The target is a DUF4258 domain-containing protein from Alphaproteobacteria. Its site combines a helical surface with neighbouring strands and loops, and the binder is an antibody Fv.

Target sequence: MLFYSAHADAVIAARKIEKIWVEKTLAAPDWIEPDPADLTVSRAFKQIEDFGNRVLRVAYRPIGADILVITVFFDRGARR

Starting binder: VH: EVQLVESGGGLVQPGGSLRLSCAASGFTSSLSAMHWVRQAPGKGLEWVASISWIDGDTYYADSVKGRFTISADTSKNTAYLQMNSLRAEDTAVYYCARNRLVRSFEYWGQGTLVTVSS VL: DIQMTQSPSSLSASVGDRVTITCRASQSISNYLAWYQQKPGKAPKLLIYSASSLQSGVPSRFSGSRSGTDFTLTISSLQPEDFATYYCQQYSRNPLTFGQGTKVEIK

Predicted complex (target, then binder):
């Protein structure tokens, strides 16, 4: 099950990010890495062709079989 | 219960083509990808291709890029691997596999044998 | 690309032995590593994900650990049904890559 924190919902709305892009990133990321500030959090990265090939970063925390999306943004510094 | 069943393997000459199918059942989420992993006789596992169940984005190993095409028909819960310009080194058991969100292959089919030989 | 190097390539052990298999990543993959068991003629079966998390239904005699880029699968007391080949796999980034495998034979 996929859940969004209140912060994630707010930034998705404010930055006009589509939730389908978040779902695509979590289903088949190009790569994943740990969050350096919080080791319980992972970052999934995917190049989004529908939005100028920008790289979406999804910060998430696994909770059992569920995933909590913590924040989302396009990371201009991210490269493979 | 999730089940994956491969079909379409067989004997084919070099340069030939073959289409594999992977029928899935028991999946309740579109938050995964379908993968093909092959194993040459007596050898280890090699990832071949992946397709996102959400949007059909595809990924390929360099060894098959340009020759193989992965696709999906989500209405039939089925993924396909179109294999063109087959070579002897493509001889392997081909498994389909499915991840549980973060790429570890939790679900595997039984495999289908592809033999590329004159 | 991230290379995964397993050792040993094979080993012989008796029922009840403690068996240790290692896997080294060519660069950091954090804890994004899985272990699989494969018996002859069968598909691989997931044992361990996230380096040390036991998959549901897998006996507790299996465990995984990480030290930097070195990963270990341990079978605390080998059983007859553990005769198999074991593979590690990184899923930190594409292309997804496996170790070359470790065959465990019963003495």
């Amino acid at each position: 099950m996929l859940f969004y924190s209140a912060h994630a919902d707010a930034v998705i709305a404010a930055r006009k990010i589509e939730k389908i892009w978040v779902e695509k990133t979590l289903a088949a990321p190009d790569w994943i890495e740990p969050d350096p500030a919080d080791l319980t959090v992972s970052r999934a990265f995917k190049q989004i062709e529908d939005f100028g090939n920008r790289v979406l970063r999804v910060a998430y925390r696994p909770i059992g079989a569920d995933i909590l999306v913590i924040t989302v943004f396009f990371d201009r510094g991210a490269r493979r | 219960e999730v089940q994956l069943v491969e079909s379409g393997g067989g004997l084919v000459q070099p340069g030939g083509s073959l289409r594999l199918s992977c029928a899935a059942s028991g999946f309740t989420s579109s938050l995964s990808a379908m993968h093909w992993v092959r194993q040459a006789p007596g050898k280890g596992l090699e990832w071949v291709a992946s397709i996102s169940w959400i949007d059909g984005d595809t990924y390929y190993a360099d060894s098959v890029k340009g020759r193989f095409t992965i696709s999906a028909d989500t209405s039939k819960n089925t993924a396909y691997l179109q294999m063109n310009s087959l070579r002897a080194e493509d001889t392997a058991v081909y498994y389909c596999a499915r991840n549980r969100l973060v790429r570890s292959f939790e679900y595997w089919g039984q495999g289908t044998l592809v033999t590329v030989s004159s | 690309d991230i290379q995964m190097t397993q050792s040993p390539s094979s080993l012989s052990a008796s029922v009840g032995d403690r068996v240790t298999i290692t896997c080294r990543a060519s660069q950091s993959i954090s804890n994004y590593l899985a272990w699989y068991q494969q018996k002859p003629g069968k598909a691989p079966k997931l044992l361990i994900y996230s380096a040390s998390s036991l998959q549901s239904g897998v006996p507790s005699r299996f465990s995984g650990s990480r030290s930097g880029t070195d990963f270990t699968l341990t079978i605390s007391s080998l059983q007859p049904e553990d005769f198999a080949t074991y593979y590690c796999q990184q899923y930190s980034r594409n292309p997804l890559t496996f170790g070359q495998g470790t065959k465990v034979e019963i003495k």

Numbering is sequential along each chain rather than by an antibody scheme. Binder residues are marked VH or VL, and unmarked residues belong to the target. All complexes are computed models, so every outcome is a prediction rather than a measurement. Each step is compared with the baseline, the best design up to that point.

The first step is VH Tyr59Gln + VL Asn94His, after which predicted binding is about the same. VH Tyr59 hydrogen-bonds to Asp30, Lys46 and the Ala28 backbone, while VL Asn94 pairs its backbone with that of Asp30. Their replacements only graze the target. New contacts between CDR-H3 and Leu26 may compensate, and the starting design remains the baseline.

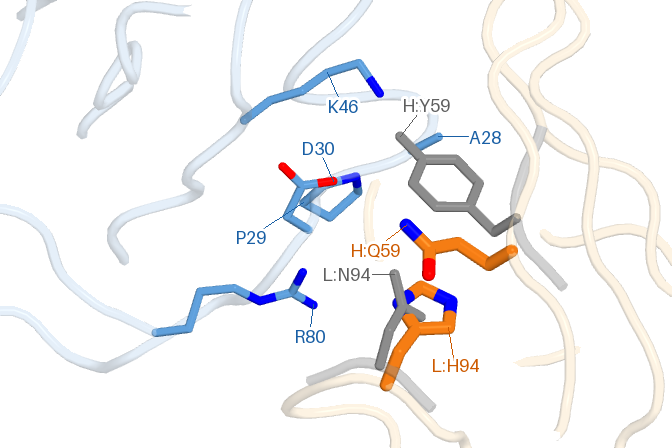
VH Tyr59Gln + VL Asn94His near Ala28, Asp30 and Lys46, with old side chains gray, new ones orange and target residues blue. These views use one predicted model apiece and draw its polar contacts as dashes; the text counts only contacts that most of the models share.

Once VH Asp55Glu + VL Ser92Glu is introduced, the binder is predicted to become weaker. VH Asp55 forms a salt bridge with Lys24, and VL Ser92 hydrogen-bonds to the Ile32 backbone. The longer glutamates may fit these sites poorly, but the mutant cannot be placed reliably, so its contacts are unknown.

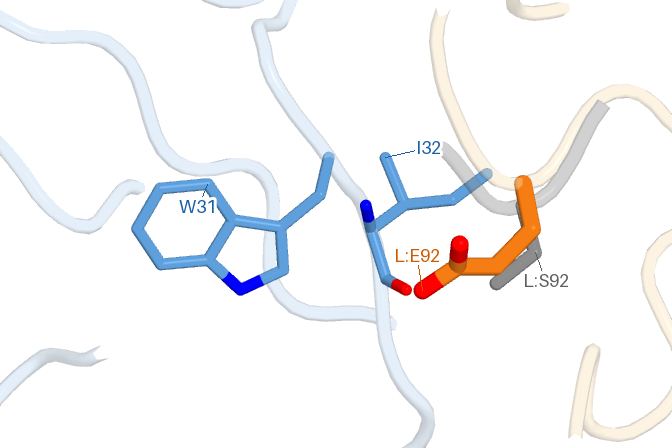
VL Ser92Glu beside Trp31 and Ile32.

Modelling VH Ala33Val + VH Arg103Tyr + VL Ser92Pro suggests poorer binding to the target. The valine reaches Ala28, but the tyrosine rests against Pro62, giving up the arginine's hydrogen bonds to the Pro29 and Asp30 backbone. The proline loses the serine's bonds to Ile32. These losses along the target's main chain plausibly outweigh the added packing.

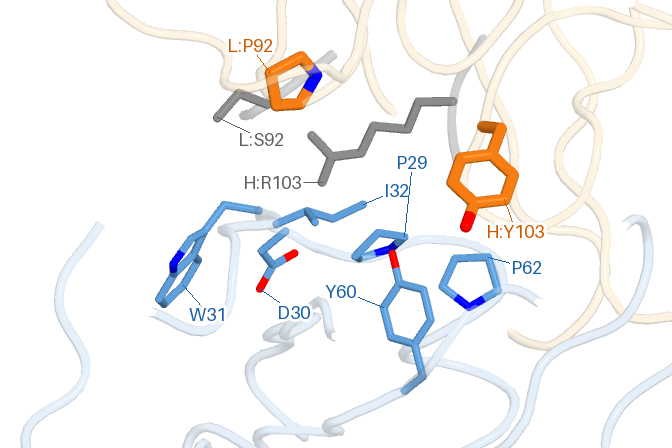
VH Arg103Tyr + VL Ser92Pro with Pro29, Asp30, Ile32 and Pro62.

With VH Ala33Lys + VL Arg93Trp + VL Asn94His, affinity will probably fall sharply. In the baseline, VH Ala33 lies just within reach of Ala27 and Ala28, VL Arg93 leans on Trp31, and VL Asn94 bonds to Asp30. A long, charged lysine may be ill suited to facing small nonpolar residues, although no dependable complex emerges to confirm this.

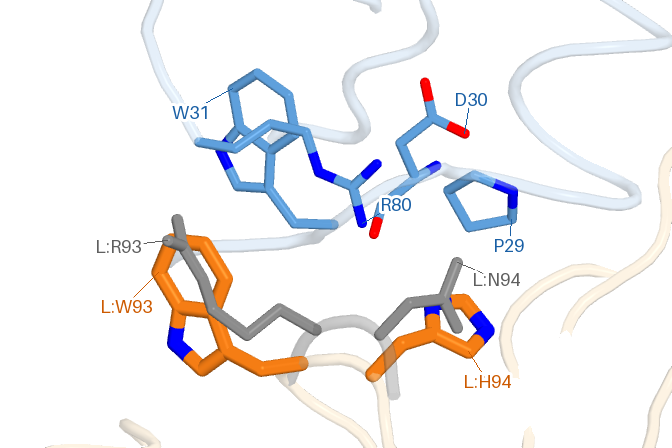
VL Arg93Trp + VL Asn94His near Pro29, Asp30 and Trp31.

Given VH Ala33Val alone, the binder is expected to bind the target more readily. Valine's extra methyl groups turn a glancing approach to Ala27 and Ala28 into close packing, and VH Leu101 gains contact with Leu2, Leu26 and Ala27. A modestly larger hydrophobic side chain appears to fill a gap at the end of the helix. This design becomes the baseline.

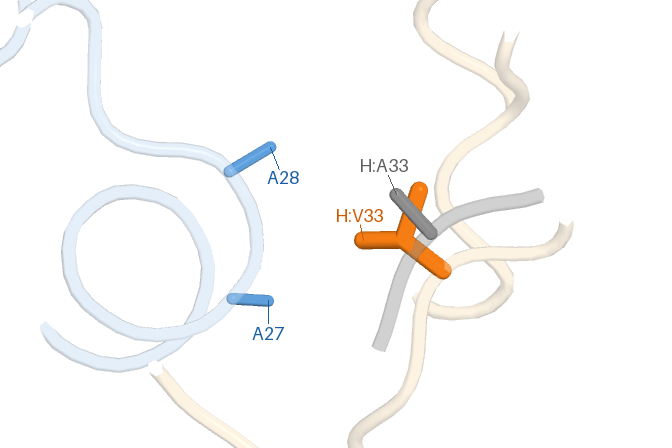
VH Ala33Val facing Ala27 and Ala28.

Swapping in VH Asn99Ser + VH Arg103Tyr + VL Asn94Arg is predicted to leave a stronger binder. VH Arg103, bonded to the Gly64 backbone in this baseline, gives way to a ring that lies against Ala28 and Pro29 and hydrogen-bonds to the Pro29 backbone. VL Arg94 replaces a backbone bond to Asp30 with a salt bridge, despite approaching the like-charged Arg80. VH Ser99 makes no lasting contact. Their contributions cannot be separated, and all three are carried forward.

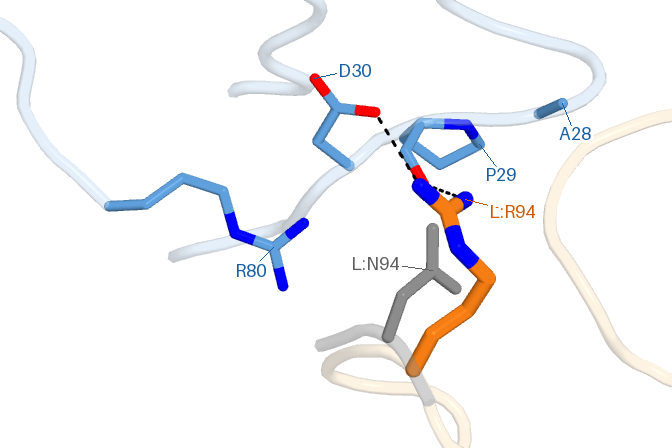
VL Asn94Arg with Pro29, Asp30 and Arg80.

Binding after VH Ser32Ala + VH Val102Leu is computed to be stronger. VH Leu102 keeps the backbone hydrogen bond to Leu26 and, where valine touches Ile32, reaches Pro29, Tyr60 and Ile67. VL Tyr49 also engages Gly64 and Ala65. Better filling of a hydrophobic patch is the likely reason, though VH position 32, which has no steady contact in either form, could help indirectly. Both mutations join the baseline.

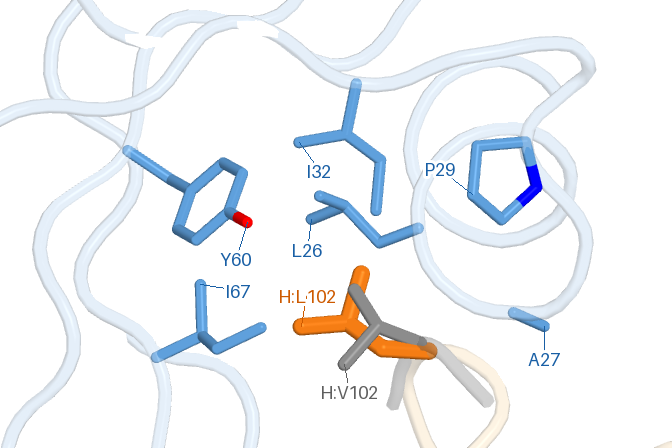
VH Val102Leu among Leu26, Pro29, Ile32, Tyr60 and Ile67.

Once VL Ser92Pro is introduced by itself, predicted binding weakens. The main-chain pairing with Ile32 survives, but the serine's additional hydrogen bond to that backbone disappears, as does the packing of VL Arg94 against Asp30. Proline has no hydroxyl, which suggests that this small polar group is useful at the strand's edge.

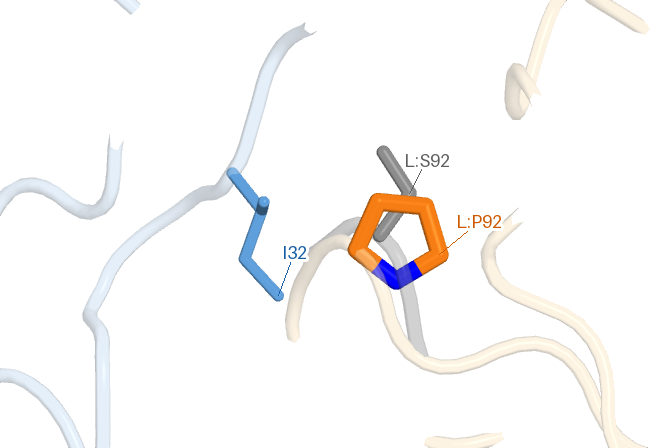
VL Ser92Pro beside Ile32.

Modelling VH Leu101Gly + VL Ser92Pro suggests much poorer binding. The proline costs the same hydrogen bond as before, and glycine removes the side chain that nestles against Leu26 and Ile67. The VH Asp55 salt bridge to Lys24 also goes. Because the drop exceeds that for proline alone, the leucine probably matters, through hydrophobic burial or by keeping the loop less flexible.

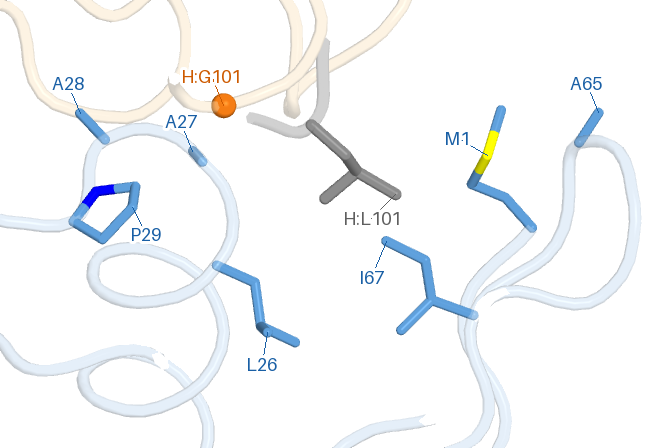
VH Leu101Gly near Leu26 and Ile67.

With VH Asp55Phe + VH Tyr59Asp + VL Tyr32Arg, affinity is expected to decrease greatly. The mutations remove the charge paired with Lys24, the tyrosine bonded to Lys46, and the VL ring that covers Ile32, Glu33 and Ser42 while hydrogen-bonding to the latter two. The modelled arrangement is too uncertain to show which loss dominates.

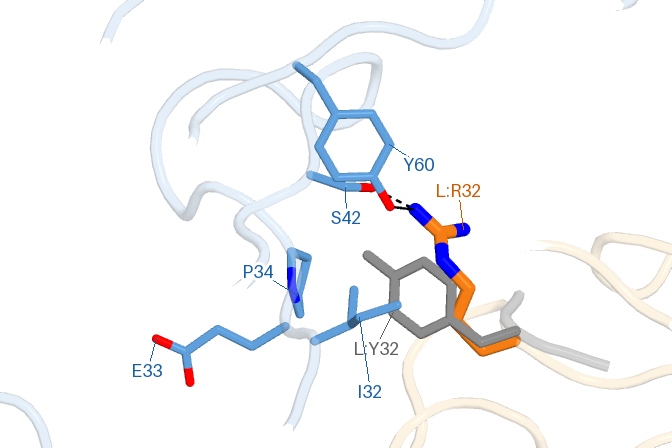
VL Tyr32Arg with Ile32, Glu33 and Ser42.

Given VH Leu102Val + VL Ser92Tyr + VL Arg94Asn, the binder is predicted to bind far less readily. The reversions shorten the side chain reaching Tyr60 and Ile67 and remove the charge paired with Asp30, while a bulky ring replaces the serine beside Ile32. Each could contribute, but there is no trustworthy structure to inspect.

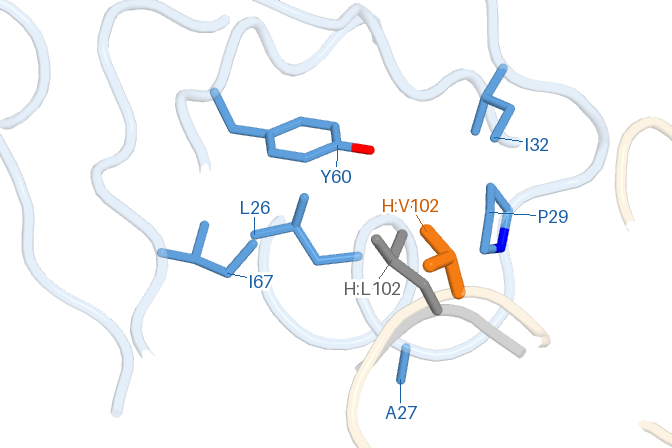
VH Leu102Val among Leu26, Pro29, Tyr60 and Ile67.

Swapping in VH Asp55Leu + VH Tyr103Ser + VL Ser92Thr leaves a much weaker binder in the prediction, and its position on the target shifts. VH Leu55 touches Glu23 and Lys24 but cannot form a salt bridge, and VH Ser103 loses the tyrosine's hold on Ala28 and Pro29. VL Thr92 preserves the bonds to Ile32, so the VH mutations are the likelier causes.

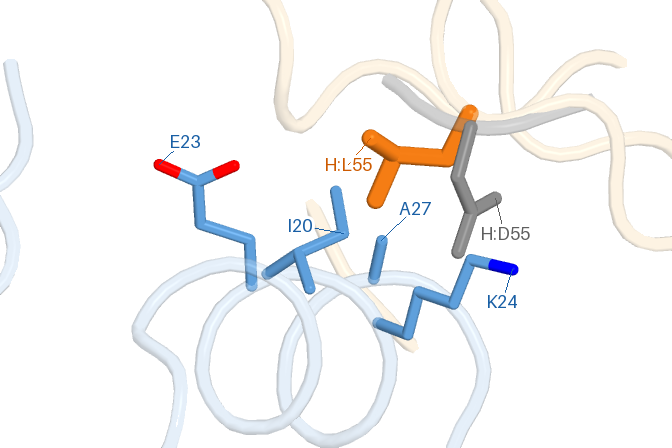
VH Asp55Leu near Glu23 and Lys24, with the old binder overlaid on the new pose.

Binding after VH Asp57Asn + VH Ser104Ile + VH Phe105Leu is predicted to be stronger. Neutral asparagine gives up a salt bridge to Lys46 but removes a negative charge near Glu49. VH positions 104 and 105 have no steady target contact before or after, yet may reshape CDR-H3, where VH Arg100 gains a salt bridge to Asp66. Meanwhile VH Asp55 loses its bridge to Lys24, so the contacts only partly explain the gain. All three mutations enter the baseline.

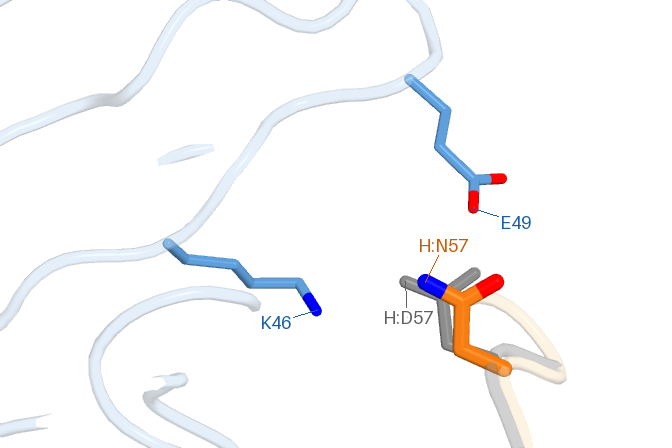
VH Asp57Asn beside Lys46 and Glu49.

Once VH Leu102Tyr is introduced, computed binding becomes far weaker. The tyrosine retains the Leu26 backbone bond and contact with Tyr60 and Ile67, exchanging Ile32 for Pro29. Elsewhere, VH Arg100 loses its bridge to Asp66, VH Leu101 its packing with Leu2, and VL Tyr49 its packing with Gly64. The larger, more polar ring may fit only by displacing its neighbours.

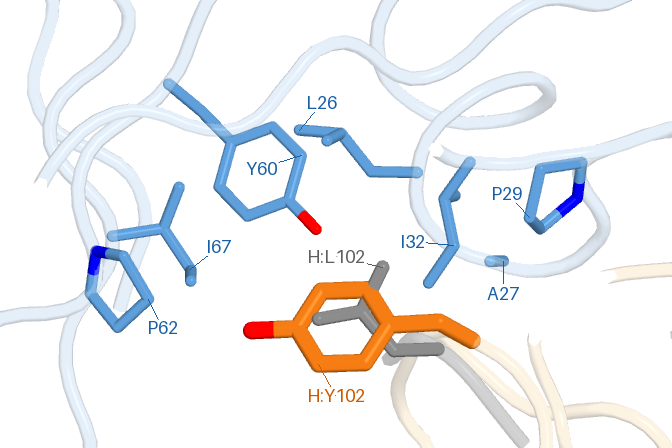
VH Leu102Tyr among Pro29, Ile32, Tyr60 and Ile67.

Modelling VH Leu101Ile + VL Tyr49Arg + VL Pro95Met suggests poorer binding. Isoleucine, branched closer to the backbone, keeps Leu2 and Ile67 but loses Leu26. In the framework, VL Arg49 still touches Ala65 but lacks the tyrosine's hydrogen bond there and its contact with Gly64. VL position 95 stays out of steady contact, although removing proline may loosen the loop, since VL Arg94 loses its bond to Pro29.

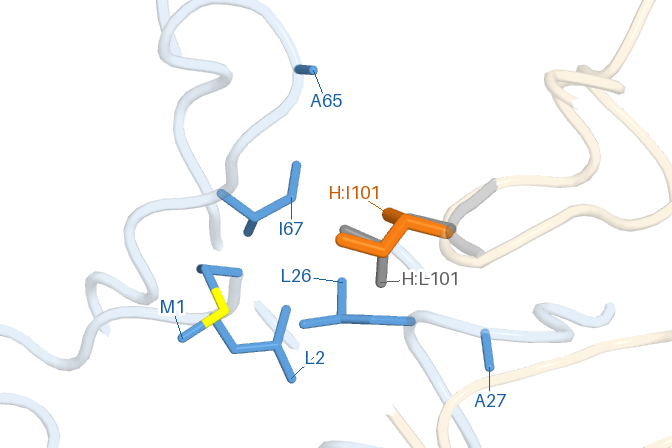
VH Leu101Ile with Leu2, Leu26 and Ile67.

The best design is therefore VH Ser32Ala + Ala33Val + Asp57Asn + Asn99Ser + Val102Leu + Arg103Tyr + Ser104Ile + Phe105Leu, together with VL Asn94Arg. It is predicted to bind far better than the start, through a confidently modelled interface.

Final binder: VH: EVQLVESGGGLVQPGGSLRLSCAASGFTSSLAVMHWVRQAPGKGLEWVASISWIDGNTYYADSVKGRFTISADTSKNTAYLQMNSLRAEDTAVYYCARSRLLYILEYWGQGTLVTVSS VL: DIQMTQSPSSLSASVGDRVTITCRASQSISNYLAWYQQKPGKAPKLLIYSASSLQSGVPSRFSGSRSGTDFTLTISSLQPEDFATYYCQQYSRRPLTFGQGTKVEIK

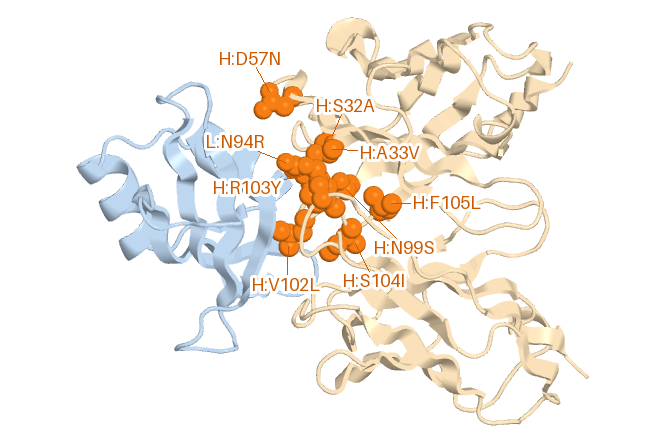
The final complex, with the target pale blue, the binder pale orange and the mutated side chains as orange spheres.

For this target, the predictions favor closely sized aliphatic side chains at the centre of the interface: VH Val33 against Ala27, VH Leu101 against Leu2, Leu26 and Ile67, and VH Leu102 against Ile32, Tyr60 and Ile67. Around them, they favor hydrogen bonds to exposed target backbone, made by a small hydroxyl-bearing residue at VL 92 and by tyrosines at VH 103, VL 32 and VL 49. Arginines at VL 94 and VH 100 complement Asp30 and Asp66, and a neutral VH 57 appears to suit the mixed charge of Lys46 and Glu49, although the tyrosine and charge preferences are never tested in isolation. The clearest choices to avoid are tyrosine at VH 102, glycine at VH 101 and proline at VL 92.